How does a small protein grip a site where greasy side chains surround the edge of a β-strand? The backbone needs hydrogen-bond partners, while the nonpolar surface needs shelter from water. That is the problem this methyltransferase poses for a 68-residue minibinder.

The target sequence: MHLPEYERLITALAERVAPGGVLVLSDAVDLTSDRTPDSPYTSVMRAMWRGLRSTIGTDVSWVPSYPHLLRGAGLGPVAAEIHVPPLQPGSPISRFWADTWERSRQAMVATGLVDDAAVDAAVRYLGSDACAALSAGMLTVWGWKPEEDPAVGS

The starting binder: MPILYIWPKDKEDAEEVYELVKDVDPNAFIFVFNGSSFPEEKFEKLRREFMPFFRFDPLPRYPPYIEE

Modelled complex:
Amino acid sequence: MHLPEYERLITALAERVAPGGVLVLSDAVDLTSDRTPDSPYTSVMRAMWRGLRSTIGTDVSWVPSYPHLLRGAGLGPVAAEIHVPPLQPGSPISRFWADTWERSRQAMVATGLVDDAAVDAAVRYLGSDACAALSAGMLTVWGWKPEEDPAVGS
Amino acid sequence: MPILYIWPKDKEDAEEVYELVKDVDPNAFIFVFNGSSFPEEKFEKLRREFMPFFRFDPLPRYPPYIEE
């Protein structure tokens, strides 16, 4: 799956939104790993995002384009929020990433971008007193369909 | 893995939405409103799986109530 397919999807979905209705799109976004001191967490996250781009074509760097896609599909007003949880030992987000990496370990290692030792070190880091930073977050974008706007020329 | 919410025009469009999303991203979560109900069980499952990322408001705040 890649951005041109999502652009076509969002356009098709917008055509099906009721007048006065809404389309909401949420997806992971990583605006923090490259601005955080290097750690076992940042190494794995960088490799994880690259592995996704290299294997299935998903590129989380495209997620910030979602507001433009909604406006391009005729929705407005358009708004967005980003939730960025703190990364702390034993926190819910730390457990989420540990669980995610354990479930995805085989696929991550198969990319060649990380090995089992790197994943193990990152999981241990998430439970350690050294664990600190802002996690990758969630972008939520939404756009409204005009109530009665035949002039839009859908 | 995207999460989508949509308020479709009618039942026919609601069913097409599921097919459209599945054809592009079979792993996407999609919630379809029908104007009178919210799919609470699907949302609670999603909330539990992605709680660290999820604001517990099931819908974003929307016009005219856009803060900042």

All structures and outcomes here come from computation, and none has been checked by experiment.

At the outset, the binder's strand pairs with the backbone of target Ala18, Val22, Val24 and Ser26, while its first helix lies against target Leu9, Leu13 and Arg16. Each candidate is built from, and compared with, the parent sequence, meaning the best design so far.

What does A28V/F50Y/R61Y do?

Prediction: The candidate ranks lower. These binder positions, in loops and the third helix, make no lasting target contact before or after. Elsewhere, binder Pro2 and Val24 leave target Tyr6 and binder Asp13 gains a salt bridge to target Arg16, so the contacts offer no clear explanation.

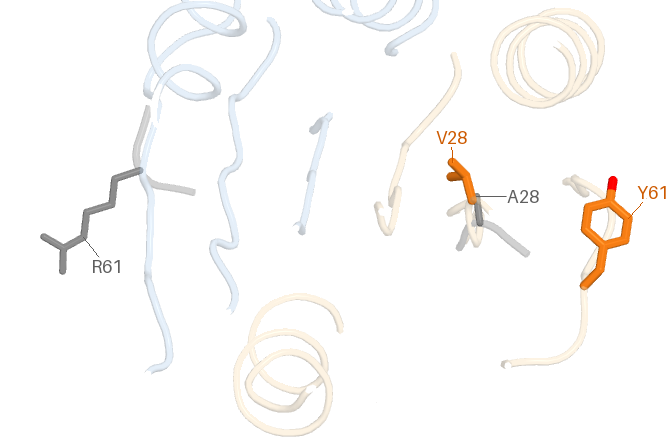
R61Y and A28V have no target residue near enough to draw; close-ups show old side chains in gray, new ones in orange and target residues in blue. In every panel, a dashed line is a polar contact in that particular model; only those that persist from model to model count as bonds in the text.

What about Y5L/W7Q/F50P?

Prediction: The modelled interface improves, and this becomes the parent sequence. On the binder strand, Leu5 holds target Val24 as tyrosine does. Gln7 keeps tryptophan's backbone pairing and adds a side-chain hydrogen bond to the backbone of target Val22. In the binder's third helix, Pro50 rests against target His83 and Met138, where phenylalanine has no settled partner. Both gains plausibly help, but neither is isolated.

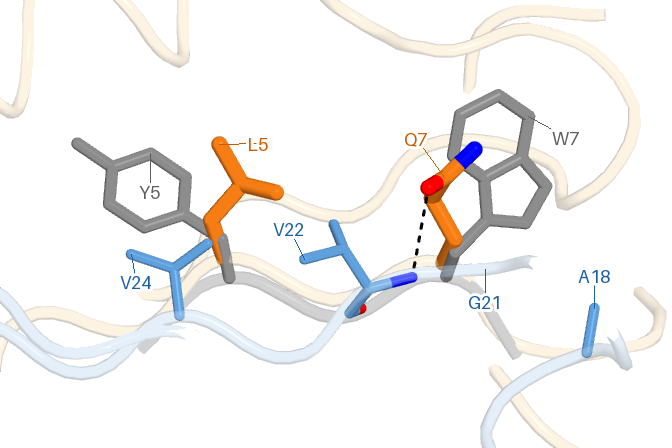
W7Q and Y5L are shown with target Ala18, Gly21, Val22 and Val24.

How does P2L/Q7W/F38I fare?

Prediction: Computed binding goes down sharply. In the binder's loops, Leu2 trades target Tyr6 and Asp27 for Leu25, while Ile38 retains target Val22 and Trp144. Binder Trp7 keeps the strand pairing but lacks glutamine's extra hydrogen bond, a possible contributor to the drop.

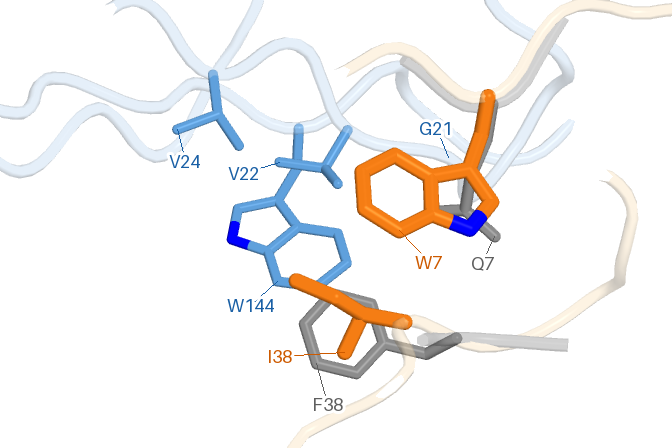
Q7W and F38I appear beside target Gly21, Val22, Val24 and Trp144.

What follows from L5Y/I6P/Q7L/R47F?

Prediction: It ranks far lower, with no reliable placement on the target. In the parent sequence, Ile6 nestles among target Leu13, Val17 and Leu23, and the second helix's Arg47 forms a salt bridge with target Glu81. Proline tends to disrupt strands, and the other replacements remove binder Gln7's amide and Arg47's charge, so several causes are possible.

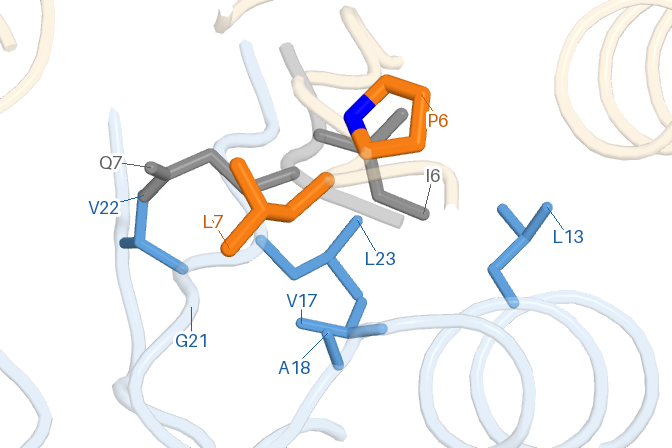
Q7L and I6P are drawn with target Leu13, Val17, Val22 and Leu23.

Does I3F/I6D/R55H help or hurt?

Prediction: It is predicted to bind much worse, and no dependable complex emerges. Binder Asp6 would put a charge into isoleucine's nonpolar niche, which is probably costly. Also replaced are binder Ile3, beside target Ser26, and binder Arg55, near the like-charged target Arg95.

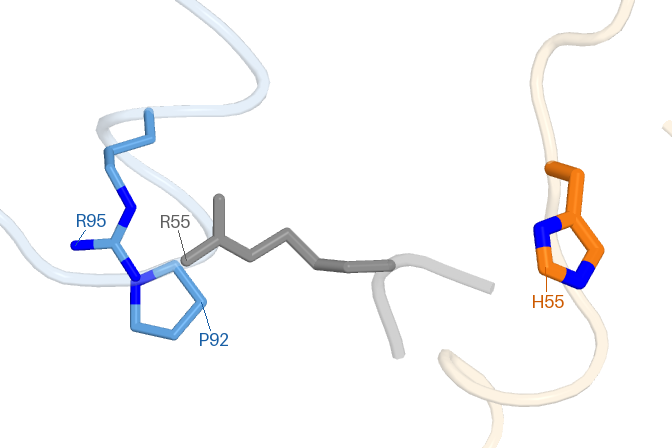
R55H is overlaid on the parent's pose, near target Pro92 and Arg95.

Where does Q7E/K9R/L46S/R55Y land?

Prediction: The modelled interface deteriorates greatly, and the binder shifts. Its Glu7 resembles glutamine in shape, but a carboxylate cannot donate a hydrogen bond, which may explain the lost side-chain bond to target Val22. Binder Arg9 adds contact with target Arg16, while binder Ser46 and Tyr55 find no regular partners.

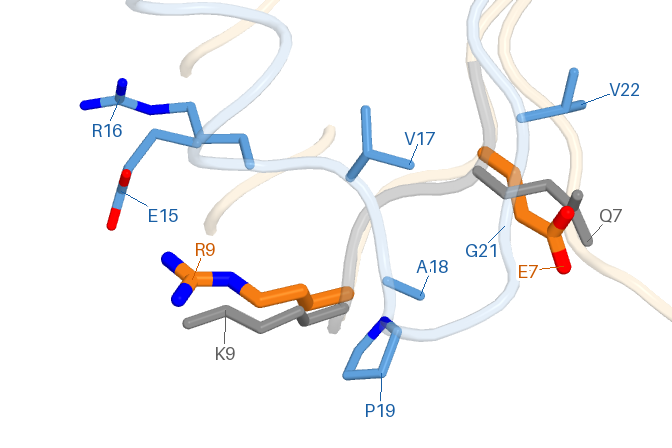
Q7E and K9R are shown with target Arg16, Ala18, Gly21 and Val22.

What would you expect of G35M/R47W/P52W?

Prediction: Computed binding goes down. Binder Met35 reaches from its loop to target Ala18, Gly20 and Gly21, while binder position 52 stays unengaged. Binder Trp47 spreads over target Val22, Val24, Thr140 and Trp142 but surrenders the Glu81 salt bridge, which binder Arg48 takes up. Binder Phe38 and Phe43 lose their target tryptophan contacts, suggesting that the added bulk displaces existing packing.

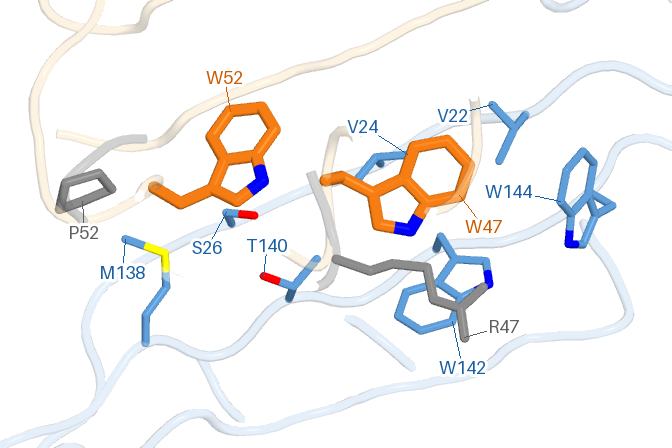
R47W and P52W appear with target Val22, Val24, Thr140 and Trp142.

And I6W/Q7Y/F53M?

Prediction: This candidate ranks much lower. Binder Trp6 only grazes the target, and binder Tyr7 loses the backbone pairing with target Ala18 and Val22. Binder position 53 remains unengaged. The large rings seem to fit this stretch of strand poorly.

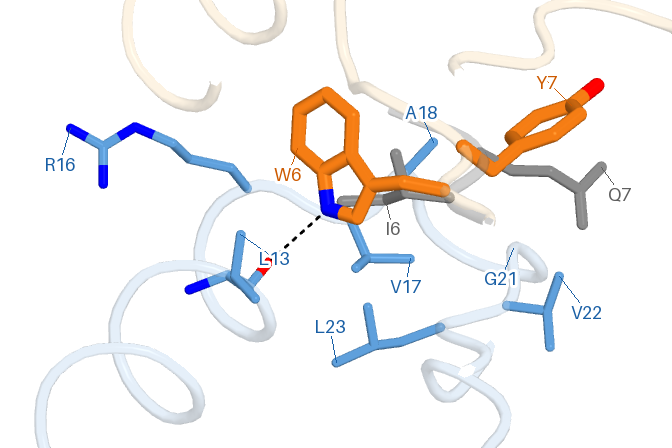
Q7Y and I6W are drawn with target Leu13, Val17, Ala18 and Val22.

Which way does I3V/F43A/R48K go?

Prediction: It is predicted to diminish binding greatly, and the binder moves. Its Val3 keeps the backbone bond to target Ser26 but no longer presses against it. In the binder's second helix, Ala43 loses phenylalanine's hold on target Val24 and Trp142, and Lys48 drops a faint contact with target His83. Reduced nonpolar coverage is a likely cost.

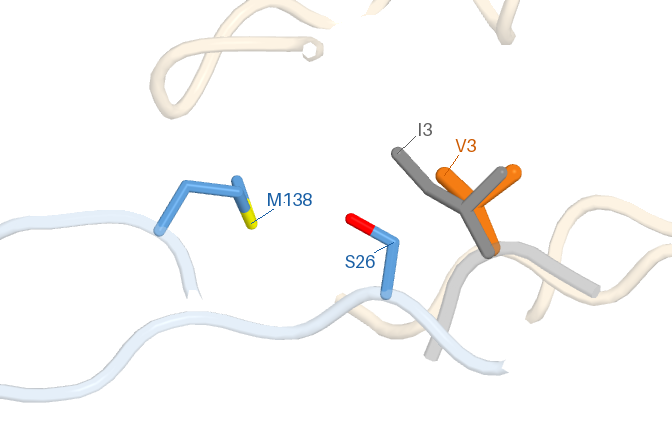
I3V is shown beside target Ser26 and Met138.

What comes of Q7G/K9W/E16Q/F43K?

Prediction: Computed binding goes down steeply, leaving no trustworthy arrangement to inspect. Binder Gly7 may loosen the strand, and binder Lys43 would bring charge to a nonpolar patch. Binder Lys9 and Glu16, both partners of target Arg16, change too, so the blame cannot be assigned.

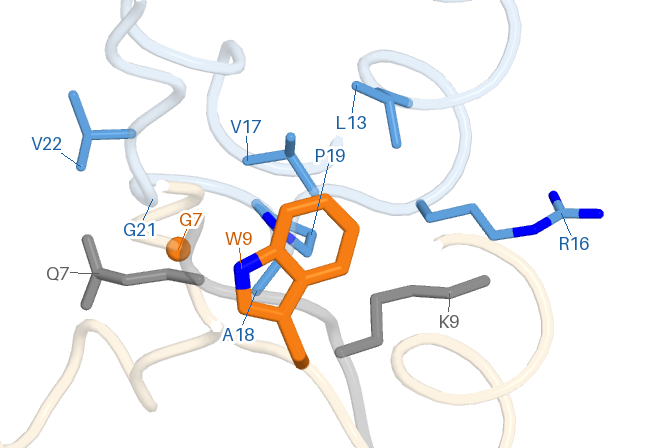
K9W and Q7G are overlaid on the parent's pose, with target Arg16, Ala18 and Val22.

How about P2Y/Q7I/D13W?

Prediction: It ranks far lower, in an altered pose. Binder Tyr2 loses target Tyr6 and Asp27, while binder Trp13 keeps aspartate's contact with target Arg16. Binder Ile7 still pairs with target Ala18 but no longer with Val22, so frayed strand pairing may contribute.

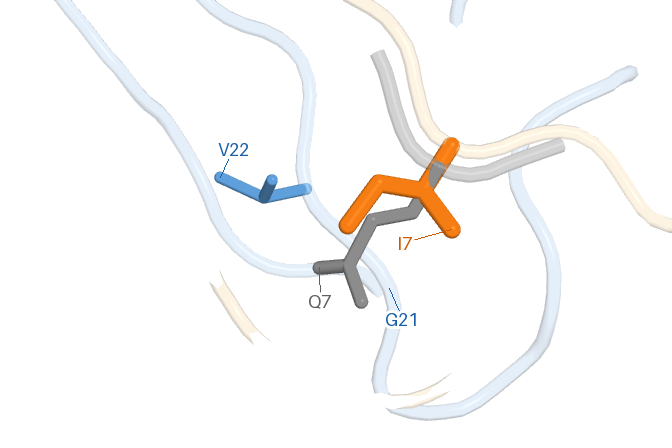
Q7I appears beside target Gly21 and Val22.

What happens with L4V/Q7R/L20G/F53L?

Prediction: The modelled interface deteriorates severely. Binder Arg7 loses the hydrogen bonds to target Val22, binder Val4 falls short of target Leu13, and binder Gly20 gives up target Ala12. Binder position 53 again has no stable partner. Beyond these losses, glycine may destabilize the first helix.

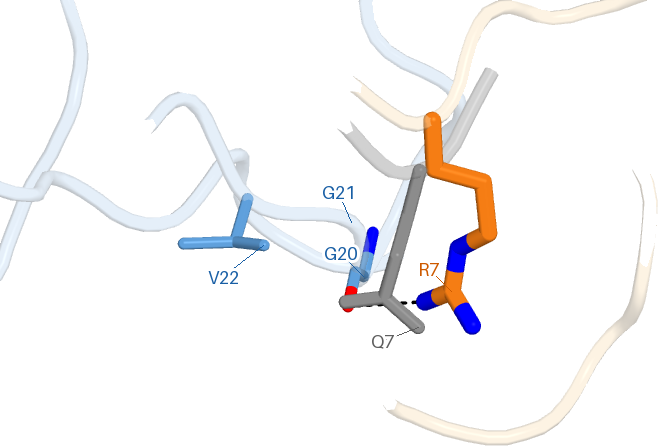
Q7R is drawn with target Gly20, Gly21 and Val22.

How does L4Y/Q7K/K9Y/L46A compare?

Prediction: It is predicted to bind far worse, and its placement is too uncertain to reveal new contacts. Binder Tyr4 may crowd the space leucine fills between target Leu13 and Leu25, while binder Lys7 exchanges a neutral amide for a charge.

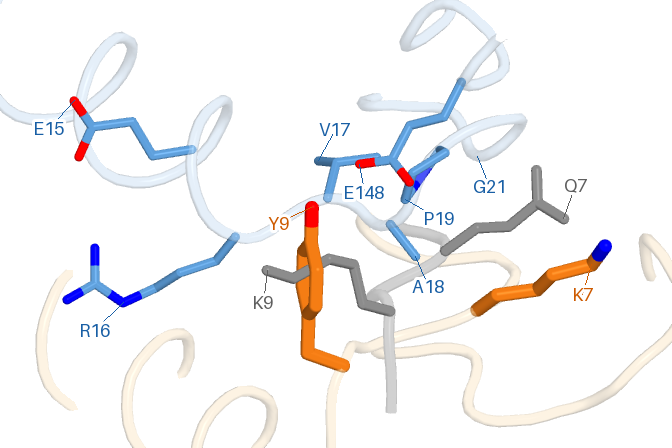
K9Y and Q7K are shown with target Arg16, Ala18, Pro19 and Gly21.

What is the effect of I6L/D25N/L46F/R47P?

Prediction: The candidate ranks much lower, without a credible bound structure. Binder Pro47 removes the charge facing target Glu81 and probably distorts the second helix. Binder Leu6 stays nonpolar but branches differently, and its own effect cannot be separated from the rest.

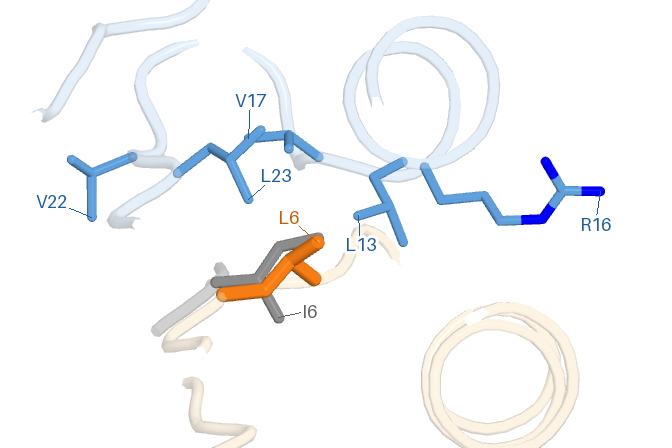
I6L appears among target Leu13, Val17 and Leu23.

What would you expect of P2L/L4V/P8I/K9E?

Prediction: Computed binding goes up, and this becomes the parent sequence. Binder Leu2 keeps target Asp27 but loses Tyr6, and binder Val4 keeps target Leu25 but loses Leu13. Binder Ile8, like proline, only skims the surface. Binder Glu9 exchanges a backbone bond to target Arg16 for contact with target Pro19. These contacts do not readily explain the gain, though isoleucine may suit the strand better, and binder Arg55 no longer lies near target Arg95. Notice that P2L and L4V each also occur in a losing candidate: a group's result need not apply to each member.

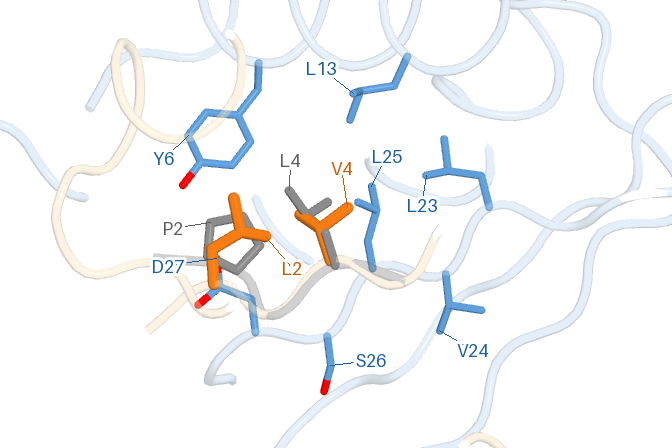
P2L and L4V are drawn with target Tyr6, Leu13, Leu25 and Asp27.

Where does F43A/R48K/P52E land?

Prediction: It is predicted to bind worse. Binder Ala43 loses target Trp142 and merely brushes Val24, binder Lys48 lacks arginine's backbone hydrogen bond to target His83, and binder position 52 remains uninvolved. F43A/R48K accompanies a decline in two different parents, which casts suspicion on the pair without separating its members.

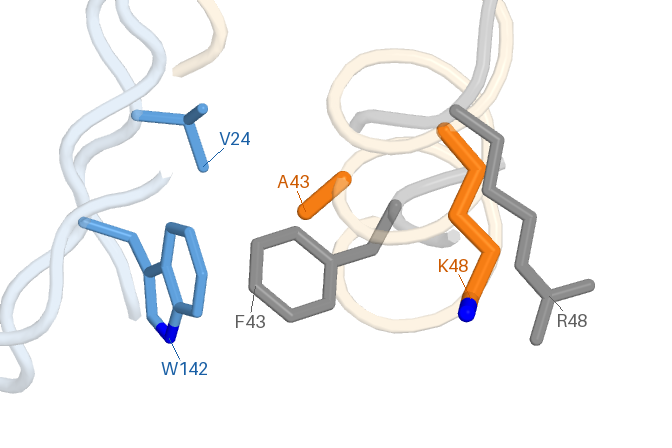
F43A and R48K are shown with target Val24 and Trp142.

The best design overall carries Y5L/W7Q/F50P and P2L/L4V/P8I/K9E. It ranks far higher than the start, and its interface is modelled with confidence.

Its sequence: MLIVLIQIEDKEDAEEVYELVKDVDPNAFIFVFNGSSFPEEKFEKLRREPMPFFRFDPLPRYPPYIEE

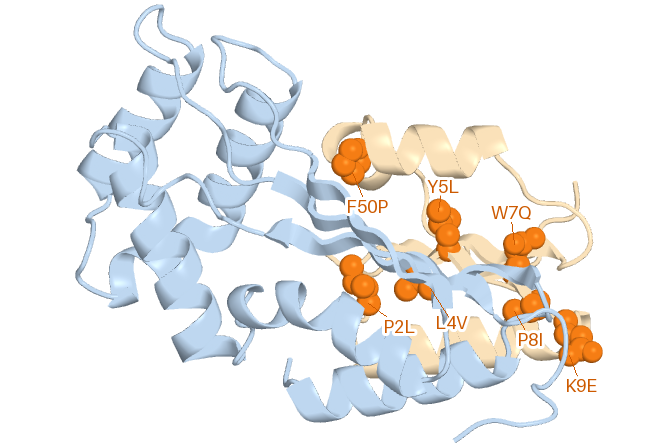
The whole final complex shows the target in pale blue, the binder in pale orange and side chains that differ from the start as orange spheres.

So what does this target want? The predictions favor a binder strand whose positions 3, 5 and 7 pair with target Ser26, Val24, Val22 and Ala18. They favor aliphatic side chains at binder positions 3 to 6, especially Ile6 against target Leu13, Val17 and Leu23, followed by Gln7, whose amide bonds to the target backbone.

Around that strand, binder Val17, Leu20, Val21 and Val24 give the target's helix nonpolar cover, and aromatic binder Phe38 and Phe43 meet target Trp144 and Trp142. Binder Pro50 and Met51 cover target Met138. Binder Glu16, Arg47 and Arg55 supply opposite charges to target Arg16, Glu81 and Asp99, respectively.

The predictions disfavor replacing binder Ile6 or Gln7, shrinking or charging Phe43, and removing Arg47. Because every replacement comes with others, these remain inferences from recurring patterns.